Substitutions in a nanobody directed at phospholipase A2

The target was phospholipase A2 from Archelosauria, with this sequence: MKQLPGISLLFLCWLPSTCSNLIQFADMLKHMTGKLALLNYNDYGCYCGLGGSKQPLDETDWCCHTHDCCYGKMSALGCHPKLGSYRYSIQSGSIACSSTTTCEKLTCECDKAAAMCFQRAARTYHKKYLYYPNFLCKGSSPPC

The starting nanobody, numbered sequentially along its chain like the target, was: EVQLVESGGGLVQAGGSLRLSCVASGIDISDDNLAWYRQPPGNERDWVATIVDDSTYYADSVKGRFTVSRDNAKNTLYLQMNSLEPEDTATYYCWDNDSDIWGQGTLVTVSS

Computed backbone of the complex, before any changes:
């Protein structure tokens, strides 16, 4: 699975129906953090973006590790968490997932948890980890 | 010379507690991404816990029983290990991710 930042997100967005979750996740991130996802989280640390390995670098990178694990669980259940769409709303900094299908609800909960995690980690976000070279990642990968 | 030195290991009965220390010399580990690993006899080195910024992270097998902490004034990383089980028997290593430096390890043996 390829570690190319940005290309995978753009490739997955060929069709609107196939990229709706990623667009929805980006919307959650903007509302919760004030940051555009593609500019700030698309290739951050060891886990933010496509794939990941080794020890996460900071709190934001740990959010991405957890989110990757969450999507991995969805894929193991037969869901396609990067494809399709779910129902959600945002009011006063609170995200509510309202889809009734199992895959849509669980995918929305993964994205909600990550958006809240990024918000909590915002104080320690460092621009020096944006576009971090993968070969500098070290240690062992924490299990999910 | 730059080194990390673990201490506090030893023999303890199941259900007991130990506190491991990792003291850095020749390098300042304040605000670094720090971790504990362990290597059970005959097995690979496994991640145990990480402390970075204001957050701690734990492997599922130790969550709720182990607490990682640090004292930047003493340049020291700690691992408080409670409710020890025989499966916790291992050599414990501290690791500074920022410098990629490992300690030499301290042996913990948990007997039933």

All structures and outcomes described here were computed, and none was measured in an experiment.

(1) The first mutant changed N to Y at position 33, in CDR1, and gave a large predicted loss. The binder's N33 had hydrogen-bonded to the backbone of the target's P56 and L57, whereas the mutant could not be placed on the target with confidence. A small amide can lie close to a loop's main chain, where an aromatic ring probably had too little room.

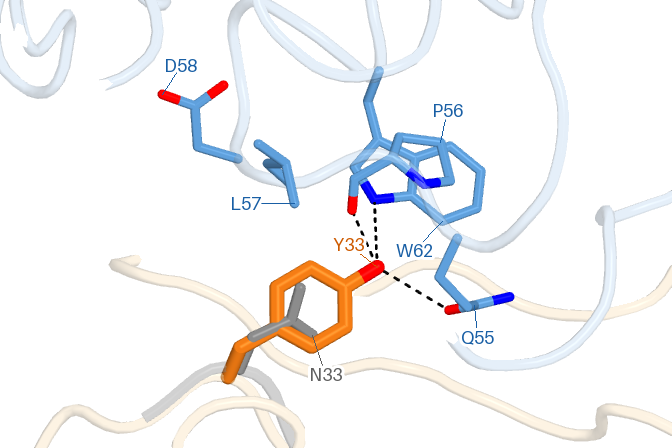
N to Y at binder position 33, near target P56 and L57, with the old side chain gray, the new one orange and the target's residues blue. Here and below, any dashes link polar atoms that lie close in one sampled model; the discussion ignores those that don't recur across predictions.

(2) Substitution of T to I at position 50, in CDR2, was computed to be strongly unfavorable. The binder's T50 had formed a hydrogen bond with target Q55 while resting against target W62, and with I50 no reliable complex emerged. Both side chains branch at the beta carbon, but isoleucine is larger and has no hydroxyl, so either the extra bulk or the missing bond could have been responsible.

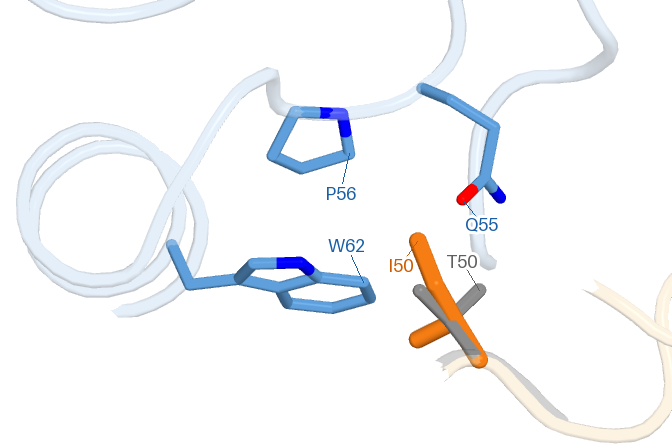
T to I at position 50, laid onto the earlier design's pose, with target Q55, P56 and W62.

(3) Computed binding went down sharply with two CDR2 substitutions, T to D at position 50 and D to R at position 54. The binder's D54 had only grazed target E59, and the mutant's placement was too uncertain to show whether arginine reached that acid. Aspartate at position 50 may have been a poor neighbor for the ring of target W62, although the two effects could not be separated.

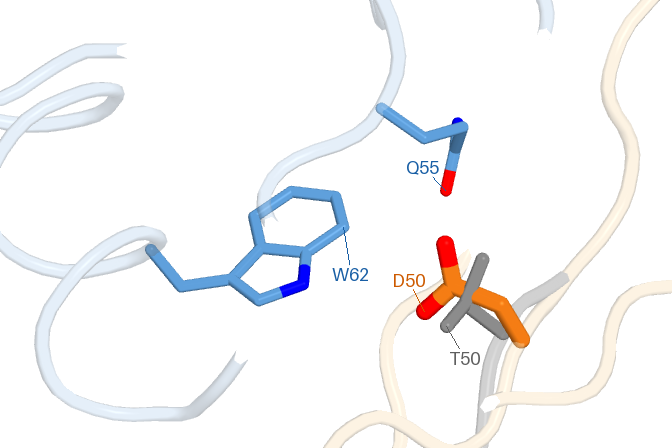
T to D at position 50, laid onto the earlier design's pose, with target Q55 and W62.

(4) Y to L at position 57, in CDR2, together with W to Y at position 95, in CDR3, was predicted to be very harmful. The binder's Y57 had lain against target W62, and its W95 against target Q55, K138 and G139. No dependable binding mode was found for the mutant. Each substitution reduced a broad aromatic surface, and either might have weakened the fit.

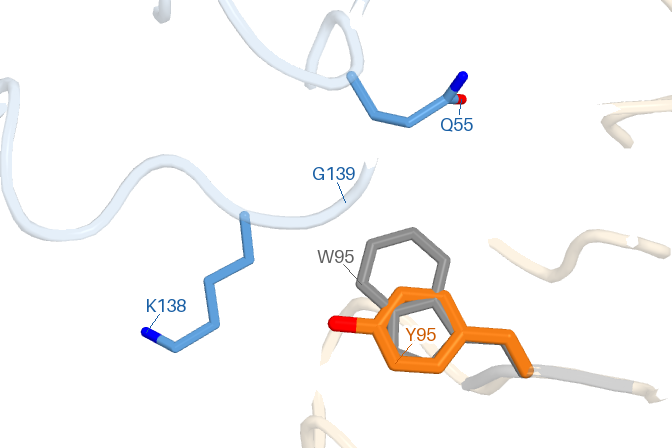
W to Y at position 95, laid onto the earlier design's pose, with target Q55, K138 and G139.

(5) S to G at position 55, in CDR2, brought a predicted gain. The binder's S55 had pressed against target E59 and hydrogen-bonded to it, while glycine made only a glancing contact. The binder's D54 also came close to the like charge of E59, so the contacts did not explain the gain. Glycine may have let the CDR2 turn adopt a less strained backbone. This mutant became the working design.

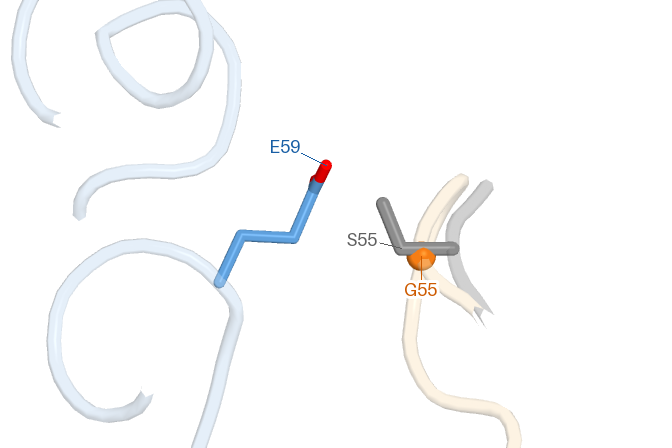
S to G at position 55, with target E59.

(6) A large predicted loss followed from N to H at position 97, in CDR3. The binder's N97 had merely brushed target Q55 and K138, yet the histidine mutant had no well-defined position on the target. Such light contacts did little to explain the result. The larger ring may have crowded the site or altered the shape of the short CDR3 loop.

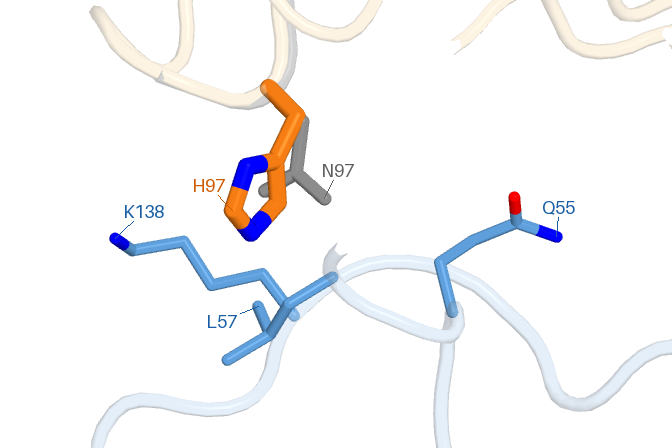
N to H at position 97, laid onto the earlier design's pose, with target Q55, L57 and K138.

(7) The next mutant combined N to L at position 33 with Y to F at position 57, and was computed to be highly unfavorable. Its docking was uncertain. Leucine could not reproduce the side-chain hydrogen bonding of N33 to the backbone of target P56 and L57. Phenylalanine retained a ring that could meet target W62, though it lacked the hydroxyl. Neither substitution was tested alone, so the cost could not be assigned.

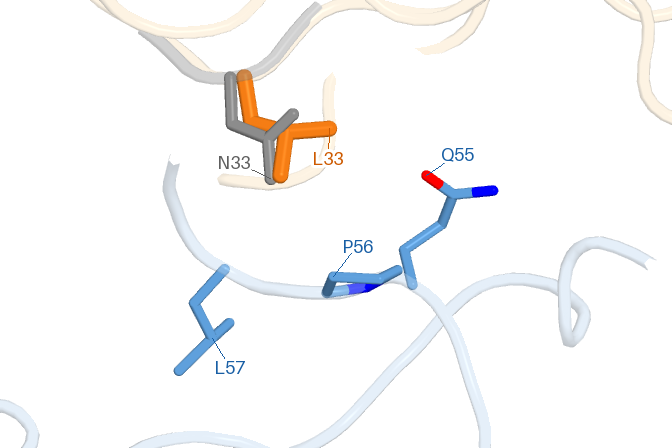
N to L at position 33, with target Q55, P56 and L57.

(8) With N to F at position 33, computed binding fell steeply. A nonpolar ring replaced the amide that had bonded to the main chain of target P56 and L57, and no trustworthy complex was obtained. Phenylalanine and tyrosine had now each given this result as single substitutions, which suggested that the difficulty lay in the ring they share.

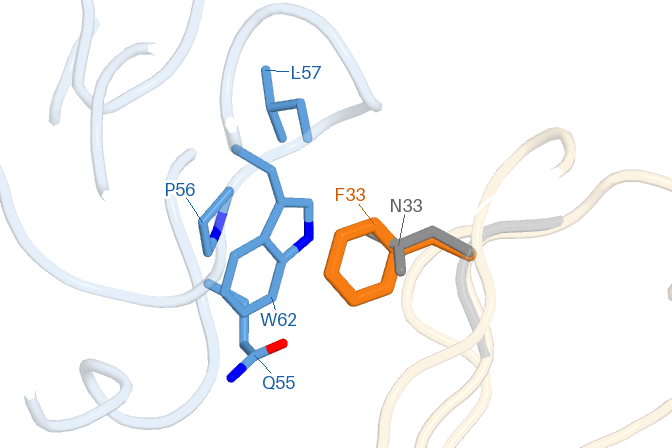
N to F at position 33, laid onto the earlier design's pose, with target Q55, P56, L57 and W62.

(9) G to I at position 55 was predicted to be very harmful. The binder's G55 had been in slight contact with target E59, and the isoleucine mutant found no settled orientation. A branched hydrophobic side chain offers little to a carboxylate and restricts the backbone of a turn. The order of preference, glycine over serine over isoleucine, was consistent with a need for small size or backbone freedom.

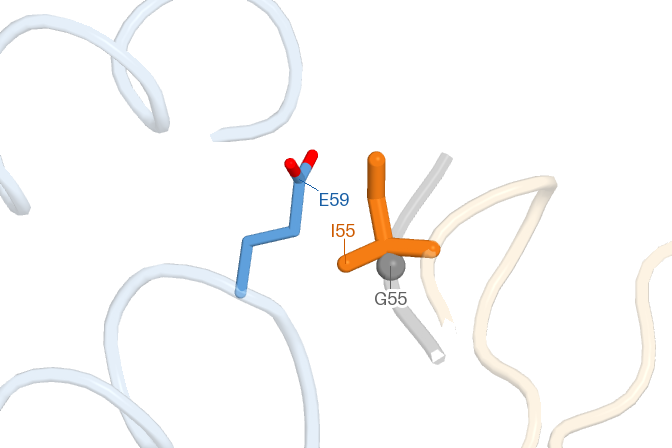
G to I at position 55, with target E59.

(10) Changing T to Y at position 50 produced a large predicted loss. Threonine had served both target Q55, by a hydrogen bond, and target W62, by close contact, while the mutant's interface could not be modelled reliably. Tyrosine also has a hydroxyl, but holds it much farther from the backbone. The site therefore seemed to need a compact side chain, with a hydroxyl alone being insufficient.

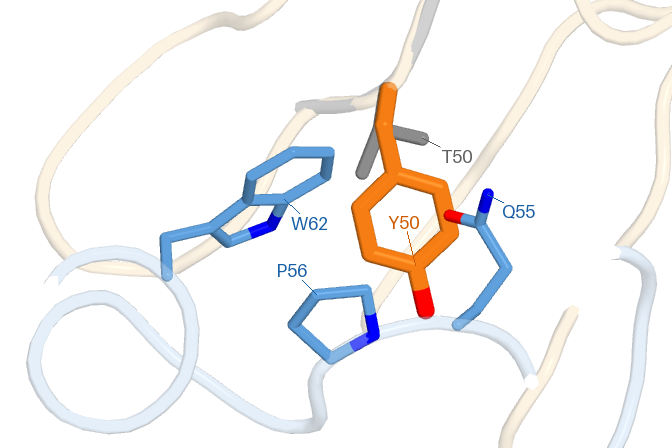
T to Y at position 50, laid onto the earlier design's pose, with target Q55, P56 and W62.

(11) V to L at position 52, in CDR2, and D to E at position 100, in CDR3, were together computed to be strongly unfavorable. The binder's V52 had rested on target D58 and its D100 on target K138, but the mutant's arrangement remained in doubt. Each substitution kept the chemical class and added one carbon. At least one of these sites was apparently sensitive to side-chain length or shape.

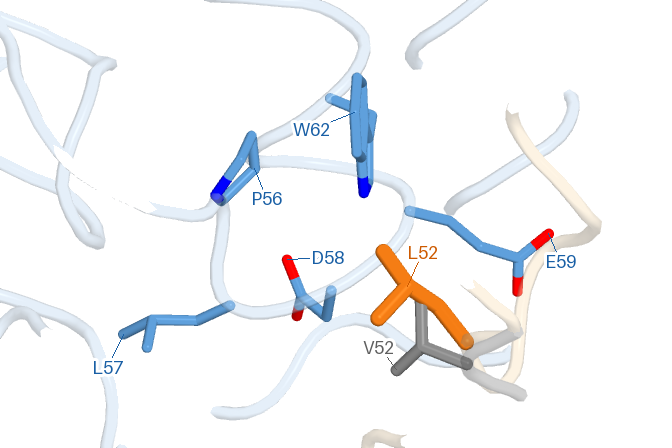
V to L at position 52, laid onto the earlier design's pose, with target P56, L57, D58, E59 and W62.

(12) Computed binding went up with N to S at position 33 and D to Y at position 53, in CDR2. The binder's D53 had touched target E59 and T124, with its negative charge close to target D58 and E59. Y53 kept the contact with T124 without that repulsion. Nearby, the binder's G55 gained a backbone hydrogen bond to E59, and its D54 no longer lay close to that acid. S33 only skimmed target P56 and L57, so the hydrogen bonds of N33 were dispensable in this setting. Relief of repulsion was a plausible cause of the gain, although neither substitution was isolated. Both were carried into the working design.

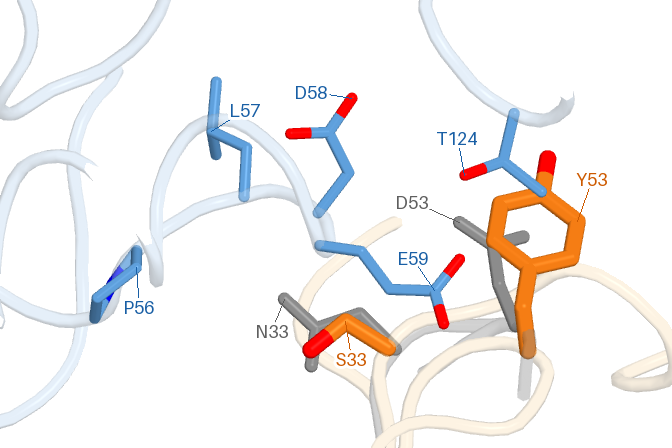
D to Y at position 53 and N to S at position 33, with target P56, L57, D58, E59 and T124.

(13) The mutant with W to E at position 95 showed a large predicted loss. The tryptophan had spread across target Q55, K138 and G139, whereas glutamate held no lasting contact with the target. The binder's framework residue Y37 also lost a hydrogen bond to target S140. Although an acid might seem a natural partner for K138, this patch appeared to need the flat surface of the indole, which may also have steadied the neighboring contact.

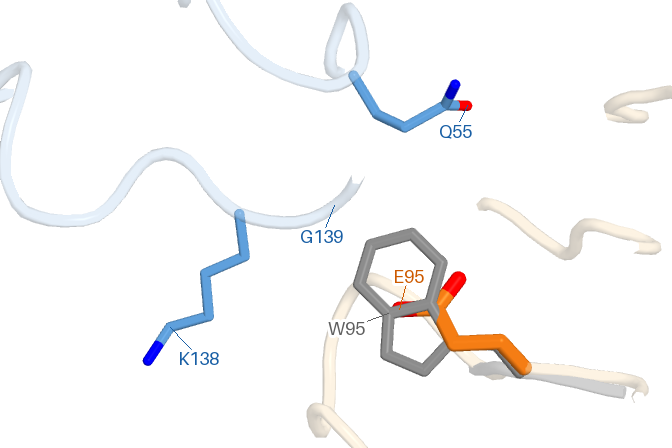
W to E at position 95, with target Q55, K138 and G139.

(14) Two CDR3 substitutions, N to S at position 97 and D to S at position 100, were jointly predicted to be very harmful. In the working design, N97 had lightly met target Q55, P56, L57 and K138, and D100 had lain against K138. The mutant gave no convincing complex. The serines shortened both side chains and removed a negative charge beside the lysine, and either change could have mattered.

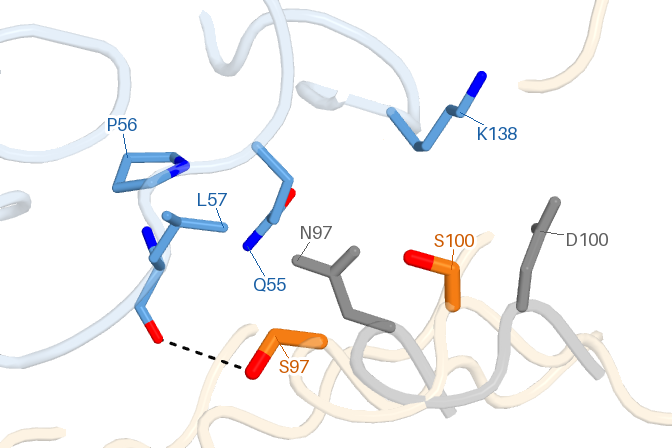
N to S at position 97 and D to S at position 100, with target Q55, P56, L57 and K138.

(15) D to P at position 100 lowered computed binding greatly. Aspartate had been in contact with target K138, and the proline mutant could not be positioned with any certainty. Proline removes the charge, lacks a backbone NH and constrains the chain. The loss could thus have reflected a poorer match to the lysine, a distorted CDR3, or both.

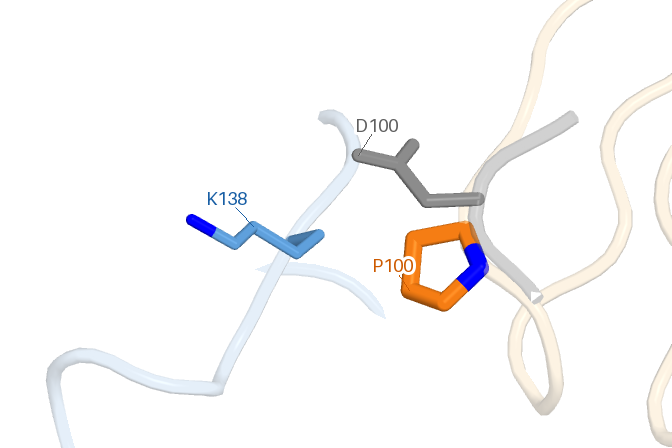
D to P at position 100, with target K138.

(16) T to R at position 50, paired with G to L at position 55, was computed to be highly unfavorable, and the binding mode was unresolved. Arginine put a long, charged chain where threonine had fitted against target Q55 and W62. Leucine added bulk where the glycine backbone had bonded to target E59. Larger residues had already brought losses at each position separately, so both may have contributed.

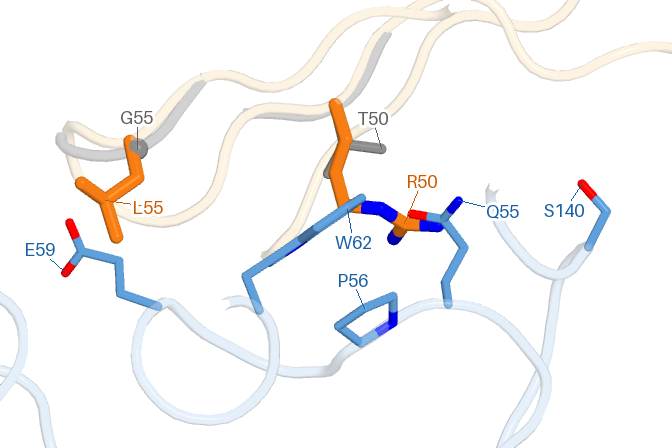
T to R at position 50 and G to L at position 55, laid onto the earlier design's pose, with target Q55, P56, E59, W62 and S140.

(17) V to I at position 52 with Y to D at position 53 resulted in a large predicted loss, and the model did not settle on a credible complex. Isoleucine enlarged the side chain that had met target D58. Aspartate removed the ring from target T124 and presumably restored the repulsion with target D58 and E59. Earlier designs had formed a complex with D53, however, so that charge might not have accounted for the whole loss.

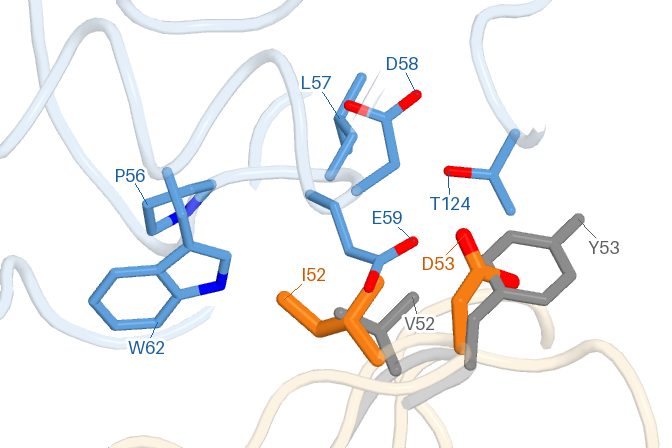
V to I at position 52 and Y to D at position 53, laid onto the earlier design's pose, with target P56, L57, D58, E59, W62 and T124.

The best design overall was mutant 12, which carried N to S at position 33, D to Y at position 53 and S to G at position 55. It showed a large predicted gain over the starting nanobody, and its interface was modelled with confidence.

Its sequence was: EVQLVESGGGLVQAGGSLRLSCVASGIDISDDSLAWYRQPPGNERDWVATIVYDGTYYADSVKGRFTVSRDNAKNTLYLQMNSLEPEDTATYYCWDNDSDIWGQGTLVTVSS

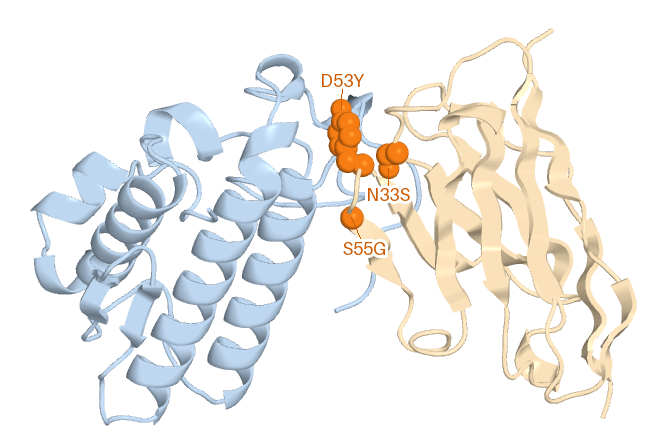
The final complex, with the target pale blue, the binder pale orange and the side chains that differ from the start shown as orange spheres.

The predictions favored a binder with aromatic surfaces at a few sites and compact residues between them. Binder W95 covered target Q55, K138 and G139, with D100 beside K138. Binder W47 and Y57 lay against target W62, with W47 also reaching P142 and P143, and binder Y37 hydrogen-bonded to target S140. The framework residues Y37 and W47 were never varied, so their importance rested on contacts alone. Position 50 favored threonine, small and able to bond to target Q55 while touching W62. Near the target's acidic D58 and E59, the preferred combination was valine at 52, an uncharged tyrosine at 53 that reached target T124, and glycine at 55. Position 33 accepted the small polar residues asparagine and serine.

The predictions disfavored aromatic rings at position 33, larger side chains at 50 and 55, glutamate at 95, histidine at 97 and proline at 100. Less directly, because the evidence came from paired substitutions, they also argued against enlarging V52 or placing an acid at position 53, next to the target's own negative charges.